# Varying a minibinder against a putative Paracoccaceae lipoprotein

Target, a putative lipoprotein from Paracoccaceae: MKRAALLFGLLILAACGGPGSAPKNLDDACSIVRQNPTYLKAFKKTQGKWGIPVALQMAVIYQESKFRAKARTPFRYSMGVIPMGRQSSAYGYSQALDATWDEYRRKTRSLGAKRHNIGDATDFMGWYMDQSYEKVGISKTDTAAQYLAYHEGHTGYSKRTYRKKPWLVRISKELESRAFEYHTQLIACGKL

Starting minibinder: ERNIVHEYDKMDAAMEVLEKKGFSLKGFSEEQLEKAFFAALKDNPNSTAEDLAPLFKEELKKM

Predicted starting complex, target first:
Amino acid sequence: MKRAALLFGLLILAACGGPGSAPKNLDDACSIVRQNPTYLKAFKKTQGKWGIPVALQMAVIYQESKFRAKARTPFRYSMGVIPMGRQSSAYGYSQALDATWDEYRRKTRSLGAKRHNIGDATDFMGWYMDQSYEKVGISKTDTAAQYLAYHEGHTGYSKRTYRKKPWLVRISKELESRAFEYHTQLIACGKL
Amino acid sequence: ERNIVHEYDKMDAAMEVLEKKGFSLKGFSEEQLEKAFFAALKDNPNSTAEDLAPLFKEELKKM
């Protein structure tokens, strides 16, 4: 356990900030996009294409990956020692699962798209949330409901699976507040 | 740099394991469920939901 955790920690902790680490101040949208100018371009492109607000995209990416390009779920072990693989196939900025990412690439003919590329990840999110609007009736500006459907899937959301997950409802409301703060910040610093 | 949503997903999976084995969760508040699960997770951060379920149950019995 400690030796496996140490090796795991060394793979995760390429120093405190690490090369290619997430933006330093995740509570300040202006700091995020200033440190990563290509992010804002990607967010605005997705907003124009899919109608999903820049601040909503940023809030969901915050929750899913903390803006880490190559974020992965942790490894699992049975009986403390038997490797069971990662908790899921979720990867990258959007934490899209393999199957959902493959569907996105096929249906949008984005065969070269990568989950660790911010432009591709935000385009995927826009595509998914457009479906949440078209198929489930969720407003493109409703951060809380968009996140609930994002996490639970369209079938799960339609069956109201989130009603048995108060923690998820709480997080979705926190993300609504975060998206509001991000939007206000971006207006104030002239990025929107 | 842990994503709390992954930990909650594991809690839900462990709750499902307990319910399938006939242990009722109806007598516990959401706060009690979270406290018990995260107590079990503390020393077993990478364990499967199946292995966490009996530890989670033992924490719930202390309440």

All structures and outcomes here come from computer predictions assessed at the binding interface, not from measurements.

## 1. Asp9→Glu + Thr48→Ser

Asp9, in the binder's first helix, hydrogen-bonds to target His151. Binder Thr48, in a loop, bonds backbone to backbone with target Tyr77 and rests against Ser78 and Met84. Against the starting design, this variant likely ties on predicted binding and is not kept.

The longer Glu9 bonds to target Gln87 as well as His151, and touches Trp167. Ser48, lacking threonine's methyl group, retains only the backbone bond. A gain and a loss may be cancelling.

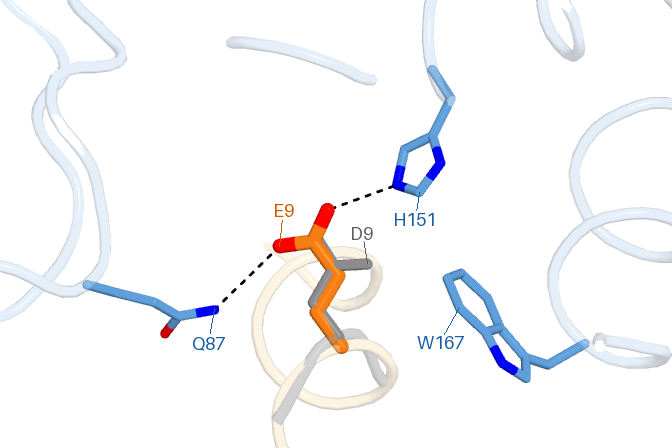
Asp9→Glu beside target Gln87, His151 and Trp167, with the old side chain gray, the new one orange and target residues blue. Here and below, any dashes link polar atoms that lie close in one sampled model; the text follows the consensus of the predictions, so the two can differ.

## 2. Thr48→Ile

The threonine lying against target Ser78 and Met84 becomes larger and fully nonpolar. Introducing Thr48→Ile is predicted to leave binding essentially unchanged, so the starting design stays.

Ile48 preserves the old contacts and reaches target Arg76, while binder Glu30 gains a hydrogen bond to the backbone of target Trp167. Extra contacts evidently do not guarantee a better prediction.

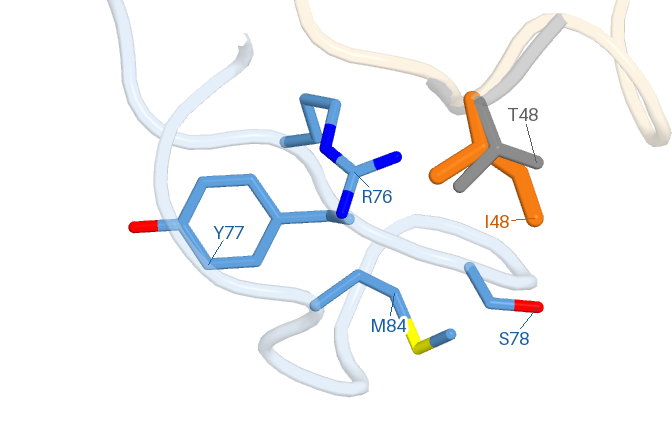
Thr48→Ile with target Arg76, Tyr77, Ser78 and Met84.

## 3. Val5→Phe + Tyr8→Leu

In the binder's first helix, Val5 nestles against target Gln63, Trp167 and Ile171. Binder Tyr8 shares the last two and hydrogen-bonds to target Arg170. In the model, the pair appears to impair binding severely and is discarded.

No reliable bound arrangement emerges. Phenylalanine may crowd a valine-sized space, and leucine lacks tyrosine's ring and hydroxyl, but their effects cannot be separated.

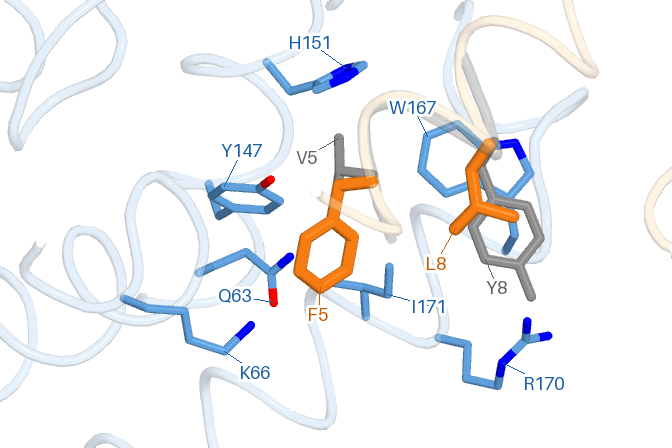
Val5→Phe + Tyr8→Leu laid onto the earlier design's pose, near target Gln63, Trp167, Arg170 and Ile171.

## 4. Val5→Ala

This substitution trims the binder side chain that meets target Gln63, Trp167 and Ile171. The predicted outcome is a loss of binding, and valine stays.

The variant's placement is uncertain. Alanine probably leaves too little nonpolar surface to fill the space beside Trp167 and Ile171.

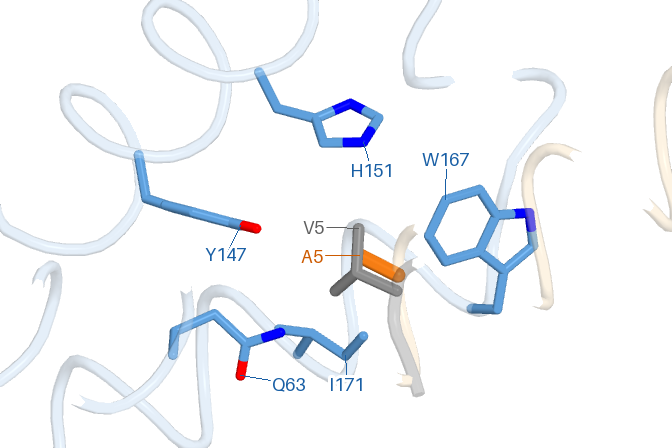
Val5→Ala with target Gln63, Tyr147, His151, Trp167 and Ile171.

## 5. Tyr8→Val + Lys10→His

Binder Tyr8 spans target Trp167, Arg170 and Ile171, whereas Lys10, on the same helix, only grazes target Gln87. Against the best design so far, the variant likely loses heavily on predicted binding and is dropped.

The model cannot place it with confidence. Losing the well-connected tyrosine is the more plausible cause, though His10 may contribute.

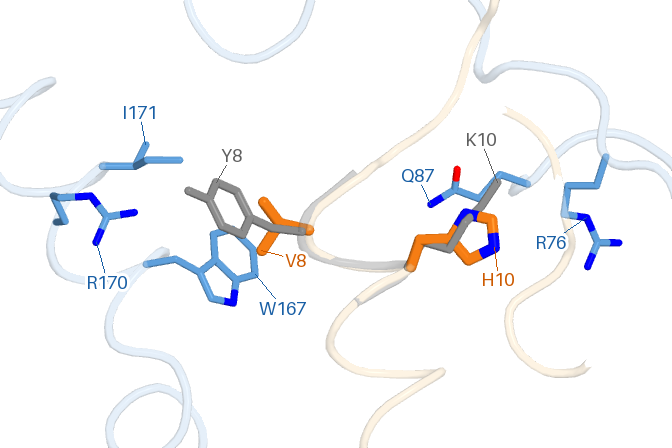
Tyr8→Val + Lys10→His overlaid on the earlier design's pose, with target Arg76, Gln87, Trp167, Arg170 and Ile171.

## 6. Ser47→Pro

Binder Ser47 only brushes target Tyr77, but its loop neighbors Asn46 and Thr48 both bond to that residue's backbone. Introducing proline is expected to lower binding, so serine remains.

The prediction settles on no dependable pose. Proline restricts the backbone and has no amide hydrogen, so it may distort the loop that aligns those bonds.

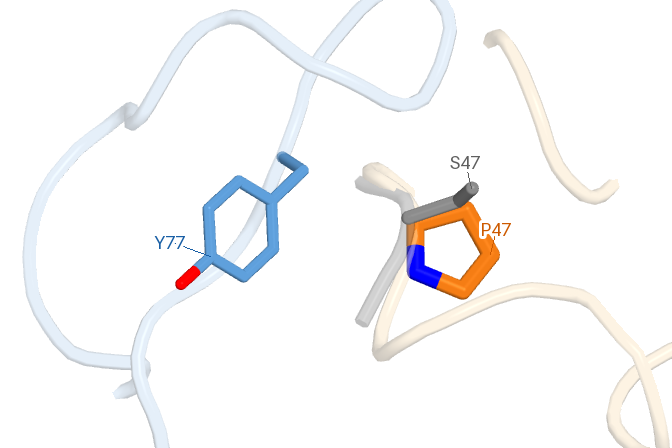
Ser47→Pro next to target Tyr77.

## 7. Tyr8→Phe + Glu30→Arg

Binder Tyr8 hydrogen-bonds to target Arg170 and leans on Trp167 and Ile171. Glu30, in the binder's second helix, touches target Pro166. Together the substitutions appear to impair predicted binding sharply, and neither is kept.

The bound geometry is unresolved. Phenylalanine retains the ring but lacks the hydroxyl, while Arg30 reverses a charge near a region containing target Lys165 and Arg170. Either could be responsible.

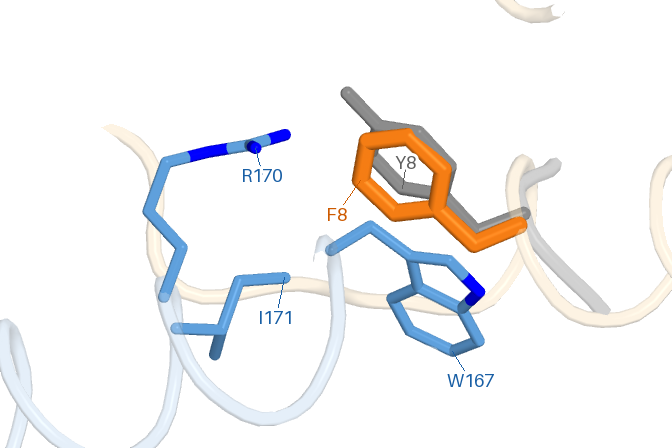
Tyr8→Phe superimposed on the earlier design's pose, with target Trp167, Arg170 and Ile171.

## 8. Val5→Glu + His6→Ser

Binder Val5 sits against target Gln63, Trp167 and Ile171. Next along the helix, His6 touches target Thr73 and bonds through its backbone to Gln87. The computed outcome is a large loss of binding, and the variant is set aside.

No trustworthy pose is found. Burying a carboxylate against nonpolar residues is probably costly, and the small serine may also give up the Thr73 contact.

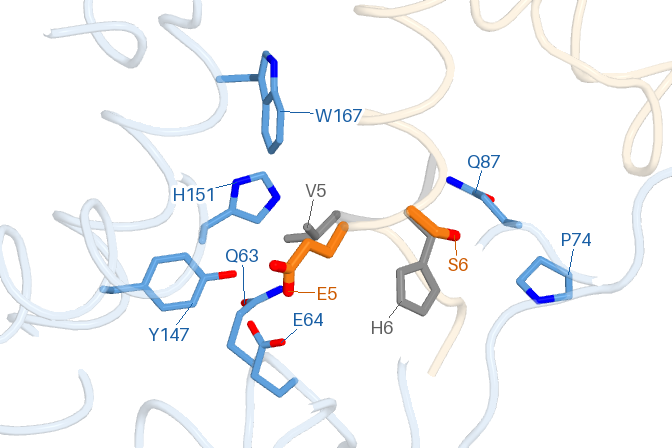
Val5→Glu + His6→Ser laid onto the earlier design's pose, near target Gln63, Pro74, Gln87 and Trp167.

## 9. Glu30→Ile + Ser47→Ala

Binder Glu30 rests on target Pro166, and binder Ser47 lies at the fringe of target Tyr77. Against the best design so far, this variant likely loses on predicted binding, leaving the starting sequence in place.

Its position on the target is uncertain. Both substitutions remove polar groups, but the modest original contacts do not explain the loss.

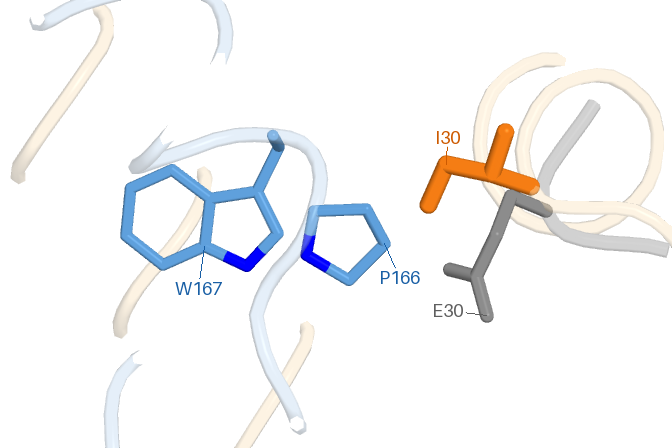
Glu30→Ile with target Pro166 and Trp167.

## 10. Asp9→Glu + Thr48→Ile

Binder Asp9 bonds to target His151, while binder Thr48 meets target Tyr77, Ser78 and Met84. Introducing both substitutions is predicted to raise binding, and this becomes the best design so far.

Glu9 lies against His151 and bonds to both it and target Gln87. Ile48 adds target Arg76 to threonine's contacts, and binder His6 now touches target Pro74. Ile48 tied alone, and Glu9 tied alongside Ser48, so small benefits may be adding up. Without Glu9 tested alone, the credit cannot be divided.

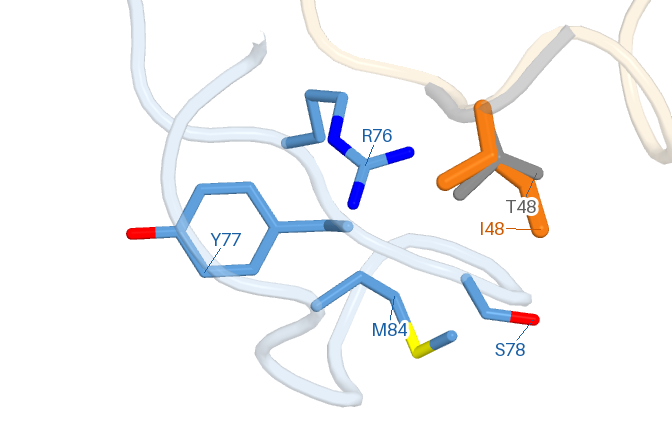
Thr48→Ile beside target Arg76, Tyr77, Ser78 and Met84.

## 11. Glu34→Met

Glu34, in the binder's second helix, forms a salt bridge with target Arg170. Methionine here appears to impair binding in the model, so glutamate is retained.

Met34 makes only glancing contact with Arg170, and binder Val5 loses touch with target Gln63. A new salt bridge between binder Glu1 and target Arg68 does not compensate. The negative charge opposite Arg170 probably matters, since methionine offers similar length without it.

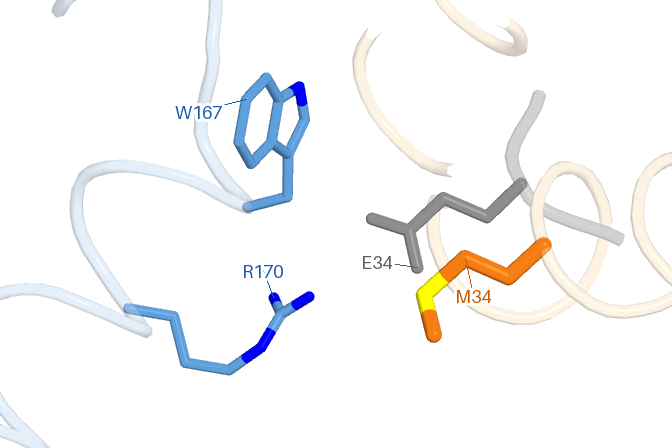
Glu34→Met with target Trp167 and Arg170.

## 12. Phe56→Met

Phe56, in the binder's third helix, has no consistent contact with the target. The predicted outcome of Phe56→Met is a gain in binding, and it is carried forward with Glu9 and Ile48.

Met56 has no consistent target contact either. Binder Val5 regains its contact with target Ile171, present in the starting design. The flexible methionine might let the helices settle differently, but the contacts offer little explanation.

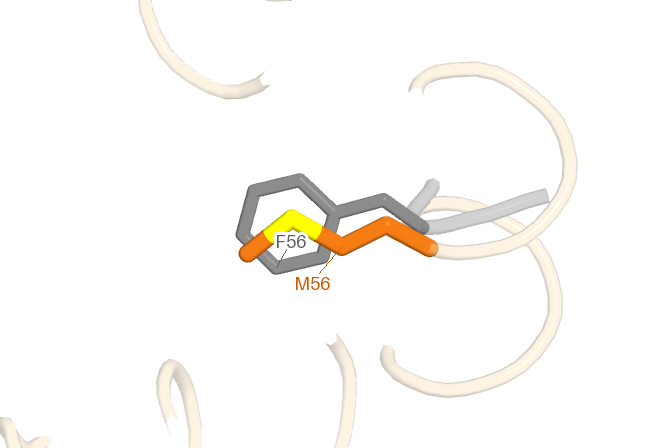
Phe56→Met, with no target residue close enough to be drawn.

## 13. His6→Arg

Binder His6 now touches target Thr73 and Pro74, and its backbone bonds to Gln87. Against the best design so far, His6→Arg likely wins on predicted binding and is adopted.

Arg6 keeps the Thr73 contact and the backbone bond, lies along Gln87, and hydrogen-bonds to target Gln95. It gives up Pro74, and binder Glu9 no longer touches target Trp167. Arginine's long chain and hydrogen-donating tip probably suit polar partners beyond histidine's reach.

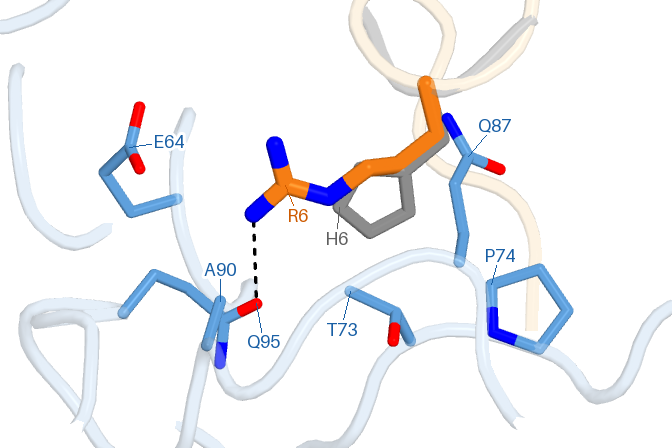
His6→Arg with target Glu64, Thr73, Pro74, Gln87, Ala90 and Gln95.

## 14. Tyr8→Ala

Binder Tyr8, which covers target Trp167 and Ile171 and bonds to Arg170, is cut back to a methyl group. Introducing alanine is expected to lower binding greatly, and tyrosine stays.

The model yields no convincing bound arrangement. This lone substitution shows the position's importance and fits the steep predicted losses in variants carrying leucine, valine or phenylalanine there. Ring and hydroxyl may both be needed, although the hydroxyl's role is not isolated.

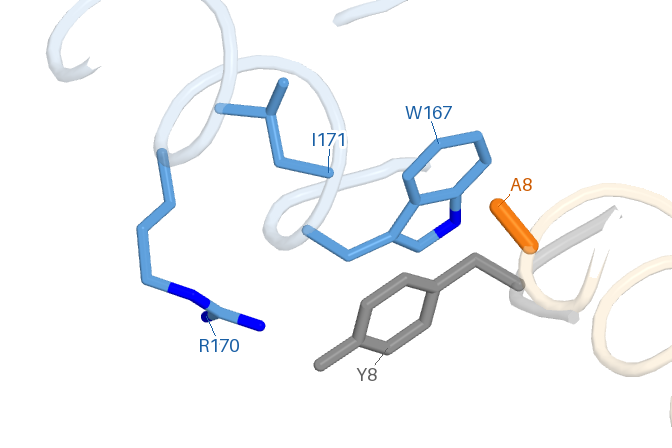
Tyr8→Ala overlaid on the earlier design's pose, with target Trp167, Arg170 and Ile171.

## 15. Arg6→Asn + Glu30→Val

Binder Arg6 engages target Thr73, Gln87 and Gln95, while binder Glu30 touches target Pro166. The pair appears to impair predicted binding and is not kept.

Asn6 retains only the backbone bond to Gln87, whereas Val30 still meets Pro166. Binder Glu9 recovers target Trp167 but loses its Gln87 bond, and binder Val5 loses target Ile171. The shorter reach at position 6 is a plausible cause, though Val30 may share responsibility.

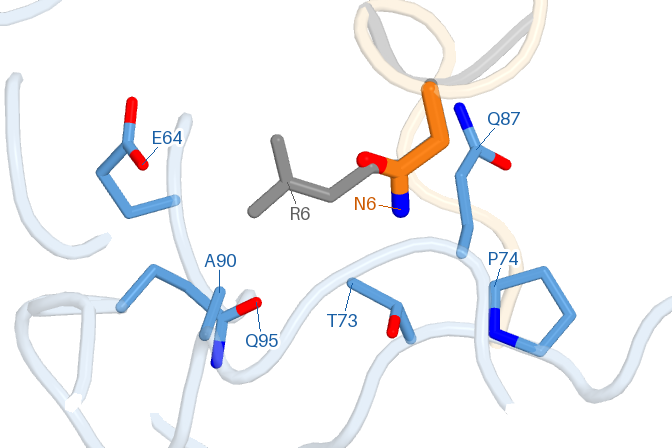
Arg6→Asn with target Glu64, Thr73, Pro74, Gln87, Ala90 and Gln95.

## The final design and what the target favors

The best design overall is variant 13, carrying His6→Arg + Asp9→Glu + Thr48→Ile + Phe56→Met. Its modelled interface is confident, and its predicted binding is far better than the starting design's.

Final sequence: ERNIVREYEKMDAAMEVLEKKGFSLKGFSEEQLEKAFFAALKDNPNSIAEDLAPLMKEELKKM

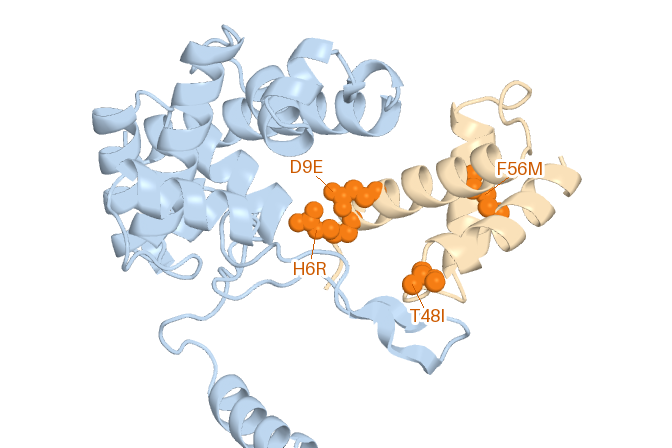
The whole final complex, with the target pale blue, the binder pale orange and side chains that differ from the start as orange spheres.

The predictions favor a first helix that fits closely against target Trp167 and Ile171, using a medium-sized nonpolar valine at binder position 5 and tyrosine at 8. Long polar side chains suit the neighboring surface: binder Arg6 reaches target Gln95, and binder Glu9 bridges target Gln87 and His151. On the second helix, an acid at 34 is favored opposite target Arg170.

In the binder loop, Asn46 and Ile48 pair with the backbone of target Tyr77, and the isoleucine covers Arg76, Ser78 and Met84, with a predicted benefit only alongside Glu9. Methionine at 56 is favored, apparently indirectly. Binder Asn3, Asp12 and Asp51 hydrogen-bond to target Gln63 and Glu64, Trp167, and Met79 respectively, but are never varied.

The predictions argue against replacing Tyr8, shrinking Val5, removing the charge at 34 or putting proline at 47. Variants with a bulky or charged residue at 5, a short one at 6 or a replacement for Glu30 also fare worse, though each carries a second substitution that could be responsible.